Mutating a minibinder against an M24 family metallopeptidase

The target was a family M24 metallopeptidase from Bacillota.

Target sequence: MKTAVEELQQVLRDHVLEQEADAALVTSPQNRLYLTGFPSSAGWVLITPEKSYFLTDFRYFEAAERQVKSCEVVLLNNLSQNFCEIAQRHGINRVLVENVGLNLADAKTYREMFGFMGVKTVEDNTLDRLLRGLRAIKTPQELQKIRDSQAITDAAFSHILTMLRPGLTEREVALEIEFFMRRSGAQGVAFDLIVVSGANGSLCHGVPSEKKIEKGDLVTMDIGALLDGYHSDMTRTVGMGHLSQEQERVYHTVLSAQMAAIEKAAPGVVCSEVDRAARDIIDQDYPGTFGHSTGHGVGVEIHEWPNFAPNCKEVLRPGMVVTAEPGIYLPGKFGVRIEDMIAITEDGCENLTASDKSLLIL

Starting binder sequence: GKEEMIERLSEIFQQMKAILKKGTSEDDEKFEELLEELKELGEEFQKKFPDQNMKDLFNFNYNMFKKRFEEQKRRRQ

Modelled complex:
Amino acid sequence: MKTAVEELQQVLRDHVLEQEADAALVTSPQNRLYLTGFPSSAGWVLITPEKSYFLTDFRYFEAAERQVKSCEVVLLNNLSQNFCEIAQRHGINRVLVENVGLNLADAKTYREMFGFMGVKTVEDNTLDRLLRGLRAIKTPQELQKIRDSQAITDAAFSHILTMLRPGLTEREVALEIEFFMRRSGAQGVAFDLIVVSGANGSLCHGVPSEKKIEKGDLVTMDIGALLDGYHSDMTRTVGMGHLSQEQERVYHTVLSAQMAAIEKAAPGVVCSEVDRAARDIIDQDYPGTFGHSTGHGVGVEIHEWPNFAPNCKEVLRPGMVVTAEPGIYLPGKFGVRIEDMIAITEDGCENLTASDKSLLIL
Amino acid sequence: GKEEMIERLSEIFQQMKAILKKGTSEDDEKFEELLEELKELGEEFQKKFPDQNMKDLFNFNYNMFKKRFEEQKRRRQ
Repeated sequence: MKTAVEELQQVLRDHVLEQEADAALVTSPQNRLYLTGFPSSAGWVLITPEKSYFLTDFRYFEAAERQVKSCEVVLLNNLSQNFCEIAQRHGINRVLVENVGLNLADAKTYREMFGFMGVKTVEDNTLDRLLRGLRAIKTPQELQKIRDSQAITDAAFSHILTMLRPGLTEREVALEIEFFMRRSGAQGVAFDLIVVSGANGSLCHGVPSEKKIEKGDLVTMDIGALLDGYHSDMTRTVGMGHLSQEQERVYHTVLSAQMAAIEKAAPGVVCSEVDRAARDIIDQDYPGTFGHSTGHGVGVEIHEWPNFAPNCKEVLRPGMVVTAEPGIYLPGKFGVRIEDMIAITEDGCENLTASDKSLLIL
Repeated sequence: GKEEMIERLSEIFQQMKAILKKGTSEDDEKFEELLEELKELGEEFQKKFPDQNMKDLFNFNYNMFKKRFEEQKRRRQ
């Protein structure tokens, strides 16, 4: 199986790009990690058709040299001269850059520096699209990292169920979940955790507050661990004490929508069709209450390609990892979201999330 | 201005790379003309936009091309 670096090298060798390019420069932390397997706060990956380089400073050089197998590790002494030597060695005339992630100042710096080497920067989304596509298809090693991250998140959910009671604040619950994940080996949270209860539950991206959880509340917890550079993402909604008939009907509608999305997901299925499977169920009785996409890709970033969204024409392929997370949000009243991560397999999908989805009333 | 000068510098370097890759004496006179234009433009650039890092990069790259050209010429004897 080719590495991501080797795939990019092959693309450069094949001359299949609309814009001619003979190198690619990767600078973003997430794509550096993806390409090298080595986390760092600084560095450059320069990919050429014949050979690829990870330039890093003294702080990282020894560890990177030991761990990085995809690139030659180069100790940075003068960036522009290091790049110039590589550009001359490989006859580089045109270099792809990460157009989406570079700020204007950095883009100008690279353009000027490469200009003095006789190298033009290709300032469009070509490299971004190549990396997006490669990252979307997980290797078995990447899948295992995602499983390990999700296992911590599942364990954190099981833990919080033993403690969750009326009188705890949303913030206290969020803190307990985060500390549990970190004690379990996570680097931290995949994103700022969401714990919302009662009326706050209508806020799909609500911030945990000083509101105390009360009997009669639905409590939505959107949580995820970051482990070995890979993210997980899970949402569960539980009831406290008792629930109204309306709360129970909404919960079961979201669960039905979520299960329909998972059942639809398979190789060859268009992403918008997965979204439609969930959305049609919700829109039947609760039109206008589900205002976000059904899901998104997960990997070295919490939000990656592809998306289960109404306008996404991308086709599902084995190795993709995507969330399925429909919700109903009733302003001023409550909300429900239920979310799993799924991996697309050769003939369907595998649910990577182990936590119970039945309606739990605690 | 600055962007136009960098563009011309880049074009000269690209032409010089192409000549060195070809490696024949057909373009020796052209290469020497490009070296002279490059030197003049580099000096003008430093007068208008002083920048030690860019000066060092220019000198590094200019000297590499000049050295490669002279080595190629010598080997053809």

All structures and binding effects described here were predicted by computer, not measured.

Trial 1 introduced G42F into the binder's second helix, and predicted affinity rose. The glycine had made no lasting contact with the target, whereas the phenylalanine rested against target F116. Several nonpolar binder side chains already surrounded F116, and another ring probably buried it more fully. This variant became the working design.

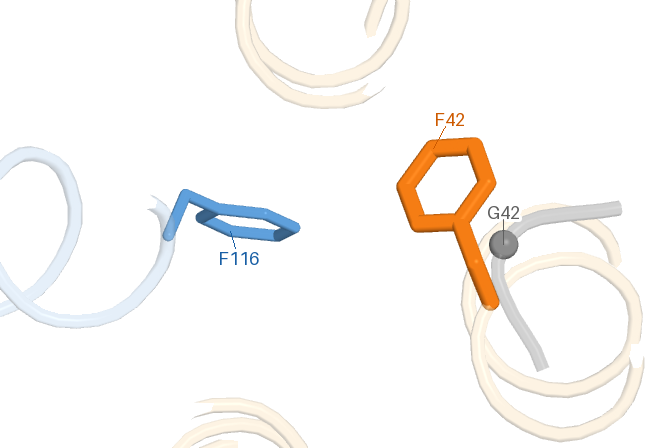
G42F beside target F116, with the old side chain in gray, the new one in orange and the target's residues in blue. In every panel, a dashed line is a polar contact in that particular model; the description keeps to bonds found in a majority of the models.

In trial 2, R68A in the third helix left predicted affinity about unchanged. The arginine had formed a hydrogen bond with target Q88, which alanine only grazed, and binder N61 also lost its bond to Q88. Those bonds seemed to add little, perhaps because water could replace them. R68 was retained.

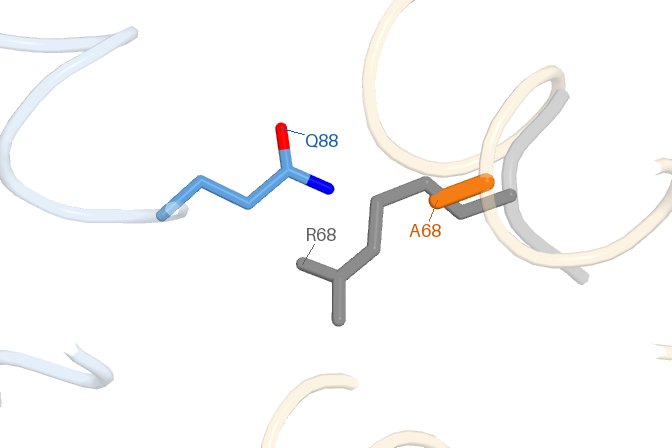
R68A with target Q88.

Trial 3 paired two loop mutations, Q52E+M54Y, and scored above the working design. Binder M54 had lain against target E112 and F116; tyrosine kept both contacts and added a hydrogen bond to E112. Q52 had made no consistent contact, and its replacement put a negative charge near that same target glutamate, normally an unfavorable arrangement. The tyrosine was the more plausible source of the gain, but the mutations were not tested separately. Both were carried forward.

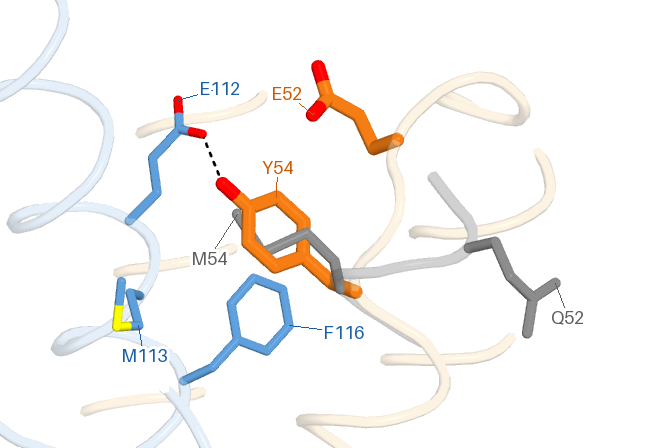
Q52E+M54Y with target E112, M113 and F116.

Trial 4, N61H in the third helix, was predicted to destabilize the complex severely. The asparagine had touched target C84 and made hydrogen bonds to Q88 and the backbone of F116. Histidine kept the C84 contact and the backbone bond and reached target M117, but lost the bond to Q88, while binder M64 lost contact with target E85. Since the Q88 bond had vanished harmlessly in trial 2, a poor fit of the bulkier ring was a likelier cause. N61 stayed.

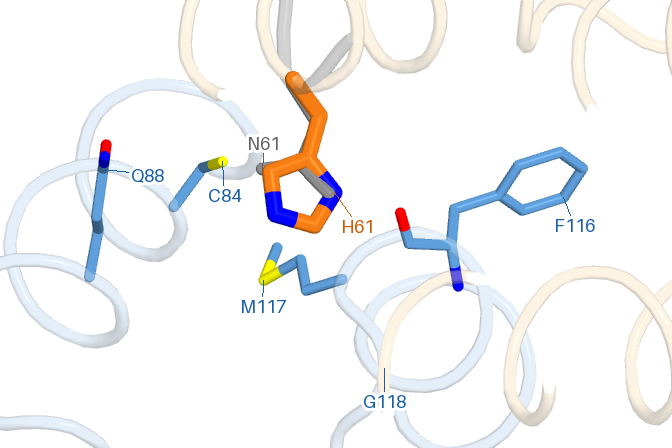
N61H among target C84, Q88, F116, M117 and G118.

With R68K, trial 5 scored level with the working design. In that design binder R68 now only brushed target Q88, and lysine did the same. Binder L57 gained a contact with target C84, to no evident benefit, and the mutation was dropped.

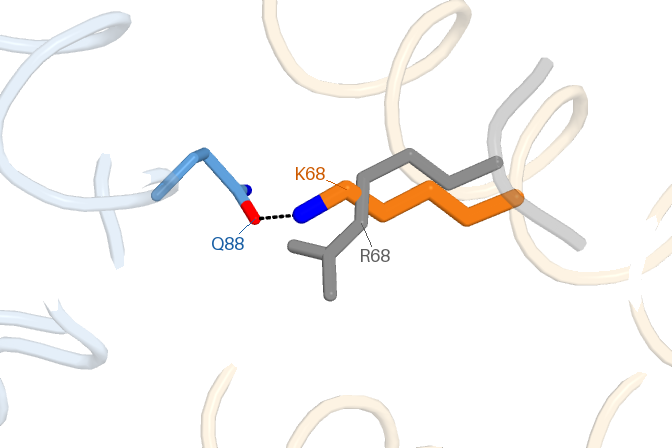
R68K with target Q88.

Trial 6 tried R68T, and predicted affinity again held steady. Threonine turned the arginine's marginal contact with target Q88 into a hydrogen bond. Long, short, charged and neutral side chains had now performed alike, suggesting that binder position 68 contributed little. The arginine remained.

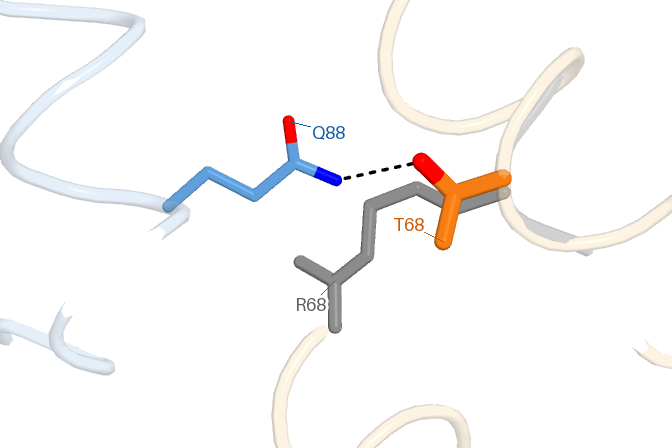
R68T with target Q88.

In trial 7, F45A+Y54R made the binder far less likely to bind, by the model. Binder F45, in the second helix, had leaned on target F116, while Y54 had touched both F116 and E112 and hydrogen-bonded to the latter. The variant could not be placed reliably on the target, so its new contacts were unknown. Removing two rings from around F116 plausibly undid the nonpolar center of the interface, though neither mutation could be blamed individually. Both were discarded.

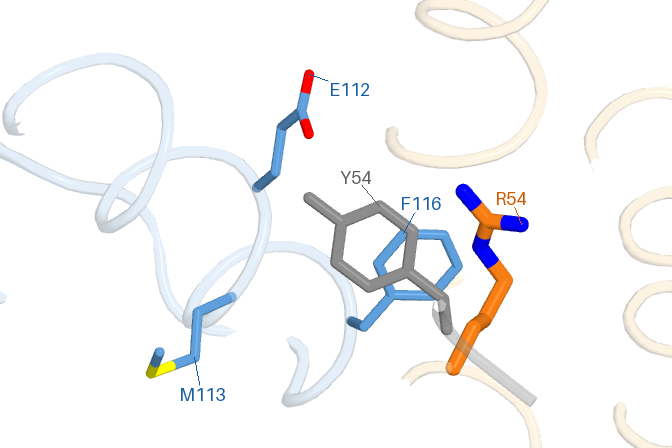
Y54R with target E112, M113 and F116.

Trial 8 combined F13L+F65Y, in the first and third helices, and made no appreciable difference to predicted affinity. Leucine covered target F116, M117 and G118 as binder F13 had, and tyrosine met target Q88 as binder F65 had. The preserved contacts were consistent with both swaps being tolerated, at least together. Neither was adopted.

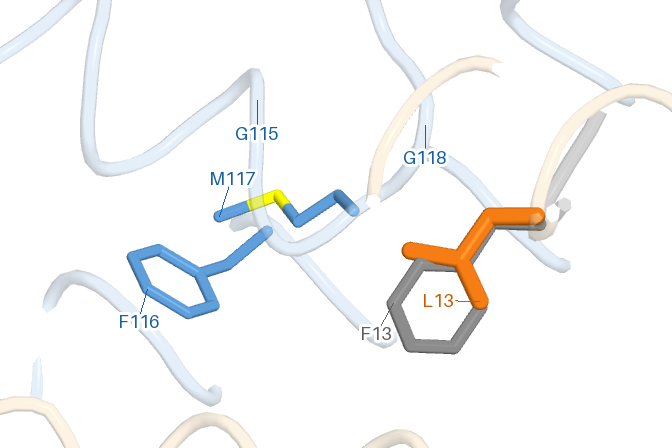
F13L with target G115, F116, M117 and G118.

L57I, in the third helix, scored about the same as the working design in trial 9. Isoleucine kept the leucine's contacts with target S80 and F116 but lost M113. Elsewhere, binder S10 gained a hydrogen bond to the target backbone while binder Q14 and N61 lost theirs, N61 settled against target F116 and M117, and binder E52 no longer sat near target E112. These shifts may have offset one another, and L57 was kept.

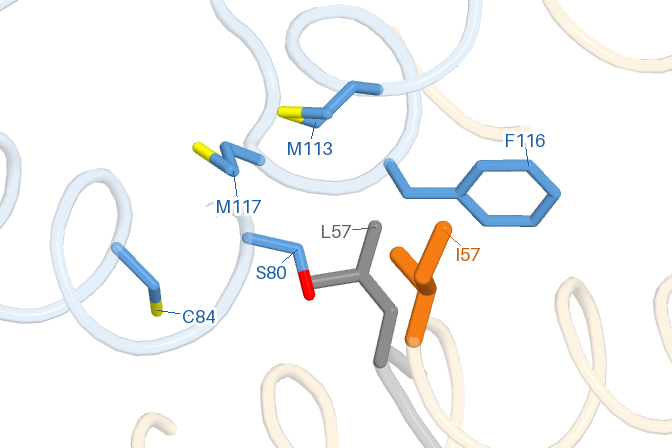
L57I among target S80, C84, M113, F116 and M117.

Trial 10 made F58L in the same helix, and predicted affinity fell sharply. Leucine still touched target F116, as the phenylalanine had, but other contacts disappeared: binder F42 with target F116, binder K17's packing against target G118, and binder Y54's against target E112. The larger ring may therefore have held the surrounding binder structure in position. F58 stayed.

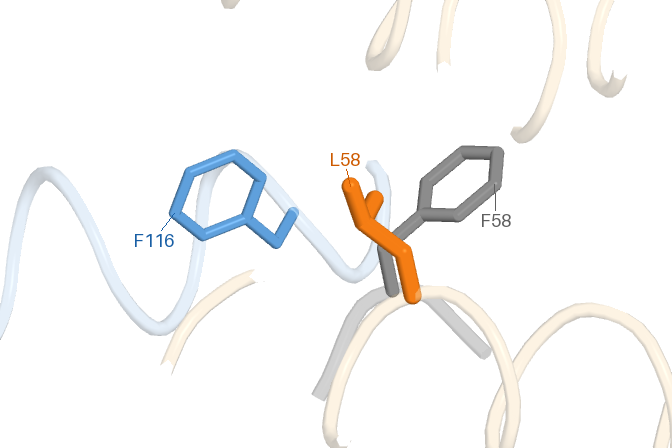
F58L beside target F116.

In trial 11, M64Y in the third helix was predicted to stabilize the complex. Methionine had touched target E85 and Q88, whereas tyrosine lay against Q88 alone. Binder L57 gained a contact with target C84, and binder F13 lost one with target M117. These changes did not clearly explain the gain, although a broad ring may have covered Q88 better than a flexible chain. The mutation joined the working design.

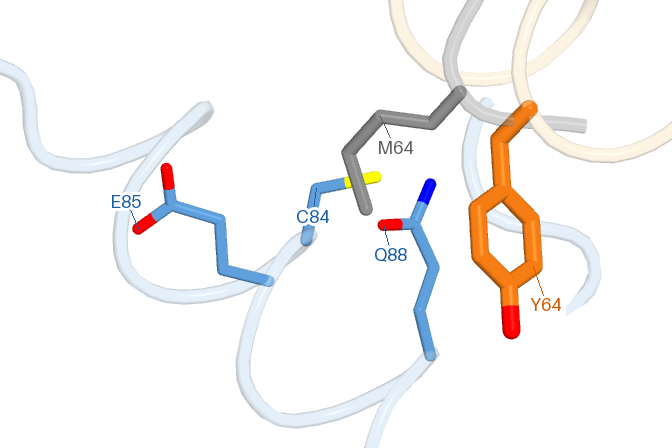
M64Y with target C84, E85 and Q88.

Trial 12, F60L, also in the third helix, left the binder about as likely to bind, by the model. The phenylalanine had spanned target Q81, C84 and E85. Leucine retained Q81 and C84, and binder N61 picked up target M117. A smaller nonpolar side chain apparently sufficed here but offered no advantage, so F60 remained.

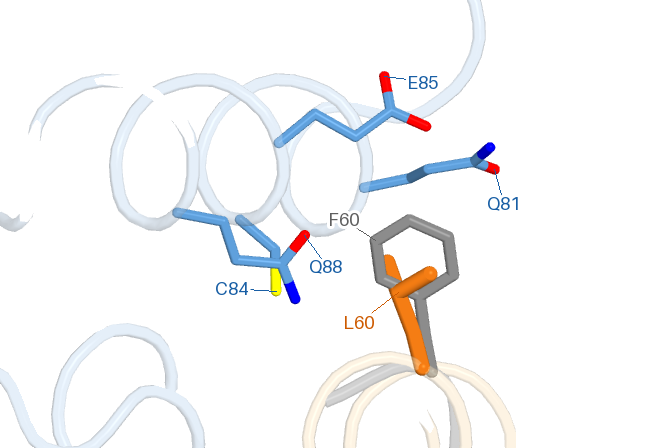
F60L with target Q81, C84, E85 and Q88.

Predicted affinity fell with Y64S in trial 13. Serine made a hydrogen bond to target Q88 in place of the tyrosine's packing. Together with trial 11, this suggested that covering Q88 with a broad side chain was worth more than bonding to it with a small one. Y64 was retained.

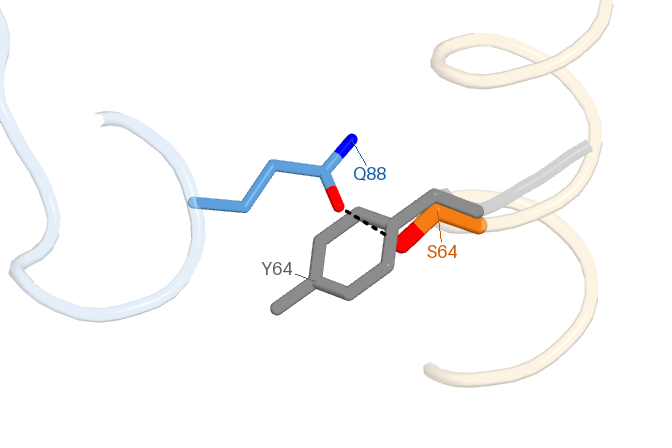
Y64S with target Q88.

Trial 14, Y54N in the binder's loop, scored below the working design. Asparagine still touched target F116 but lost the tyrosine's packing and hydrogen bond with E112, and binder F58 lost contact with F116. Binder F65 gained contact with target Q88, and like-charge pairings of binder K2 with target K108 and binder E52 with target E112 disappeared, evidently without compensating. Asparagine was probably too short to bridge E112 and F116, and Y54 stayed.

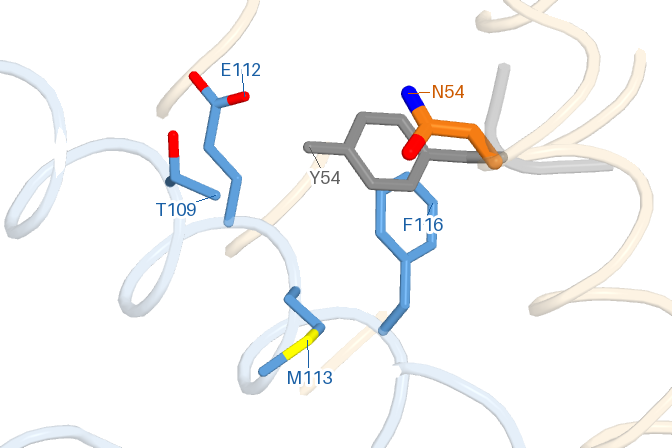
Y54N with target T109, E112, M113 and F116.

The best design overall was the one from trial 11, carrying G42F+Q52E+M54Y+M64Y. It scored far above the starting binder, and its interface was predicted with confidence.

Final binder sequence: GKEEMIERLSEIFQQMKAILKKGTSEDDEKFEELLEELKELFEEFQKKFPDENYKDLFNFNYNYFKKRFEEQKRRRQ

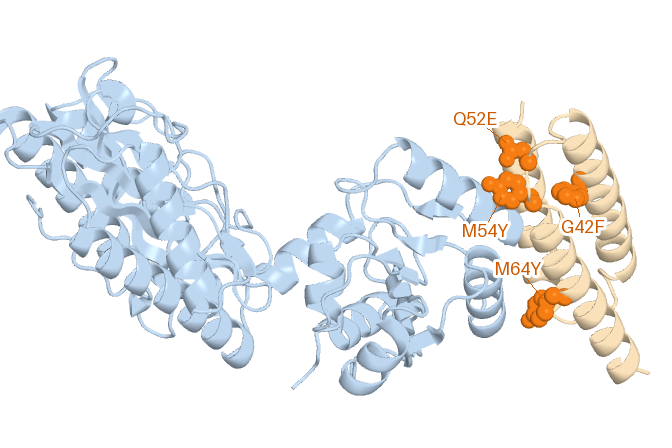
The whole final complex, with the target in pale blue, the binder in pale orange and the side chains that differ from the start as orange spheres.

Above all, the predictions favored a nonpolar enclosure around target F116, built from binder I6, L9, F13, F42, F45, Y54, L57 and F58. Phenylalanine suited binder positions 42 and 58, tyrosine at 54 bridged target E112 and F116, compact asparagine suited 61, and tyrosine at 64 covered target Q88. Binder K2's salt bridge to target E112 and binder K17's hydrogen bonds to target N93 and the nearby backbone were present at both start and finish but were never tested by mutation.

Binder positions 57 and 60 accepted other nonpolar side chains, 13 and 65 tolerated a joint conservative swap, and 68 was indifferent to everything tried. The predictions argued against leucine at 58, histidine at 61, small polar residues at 54 or 64, and removing the rings at 45 and 54 together.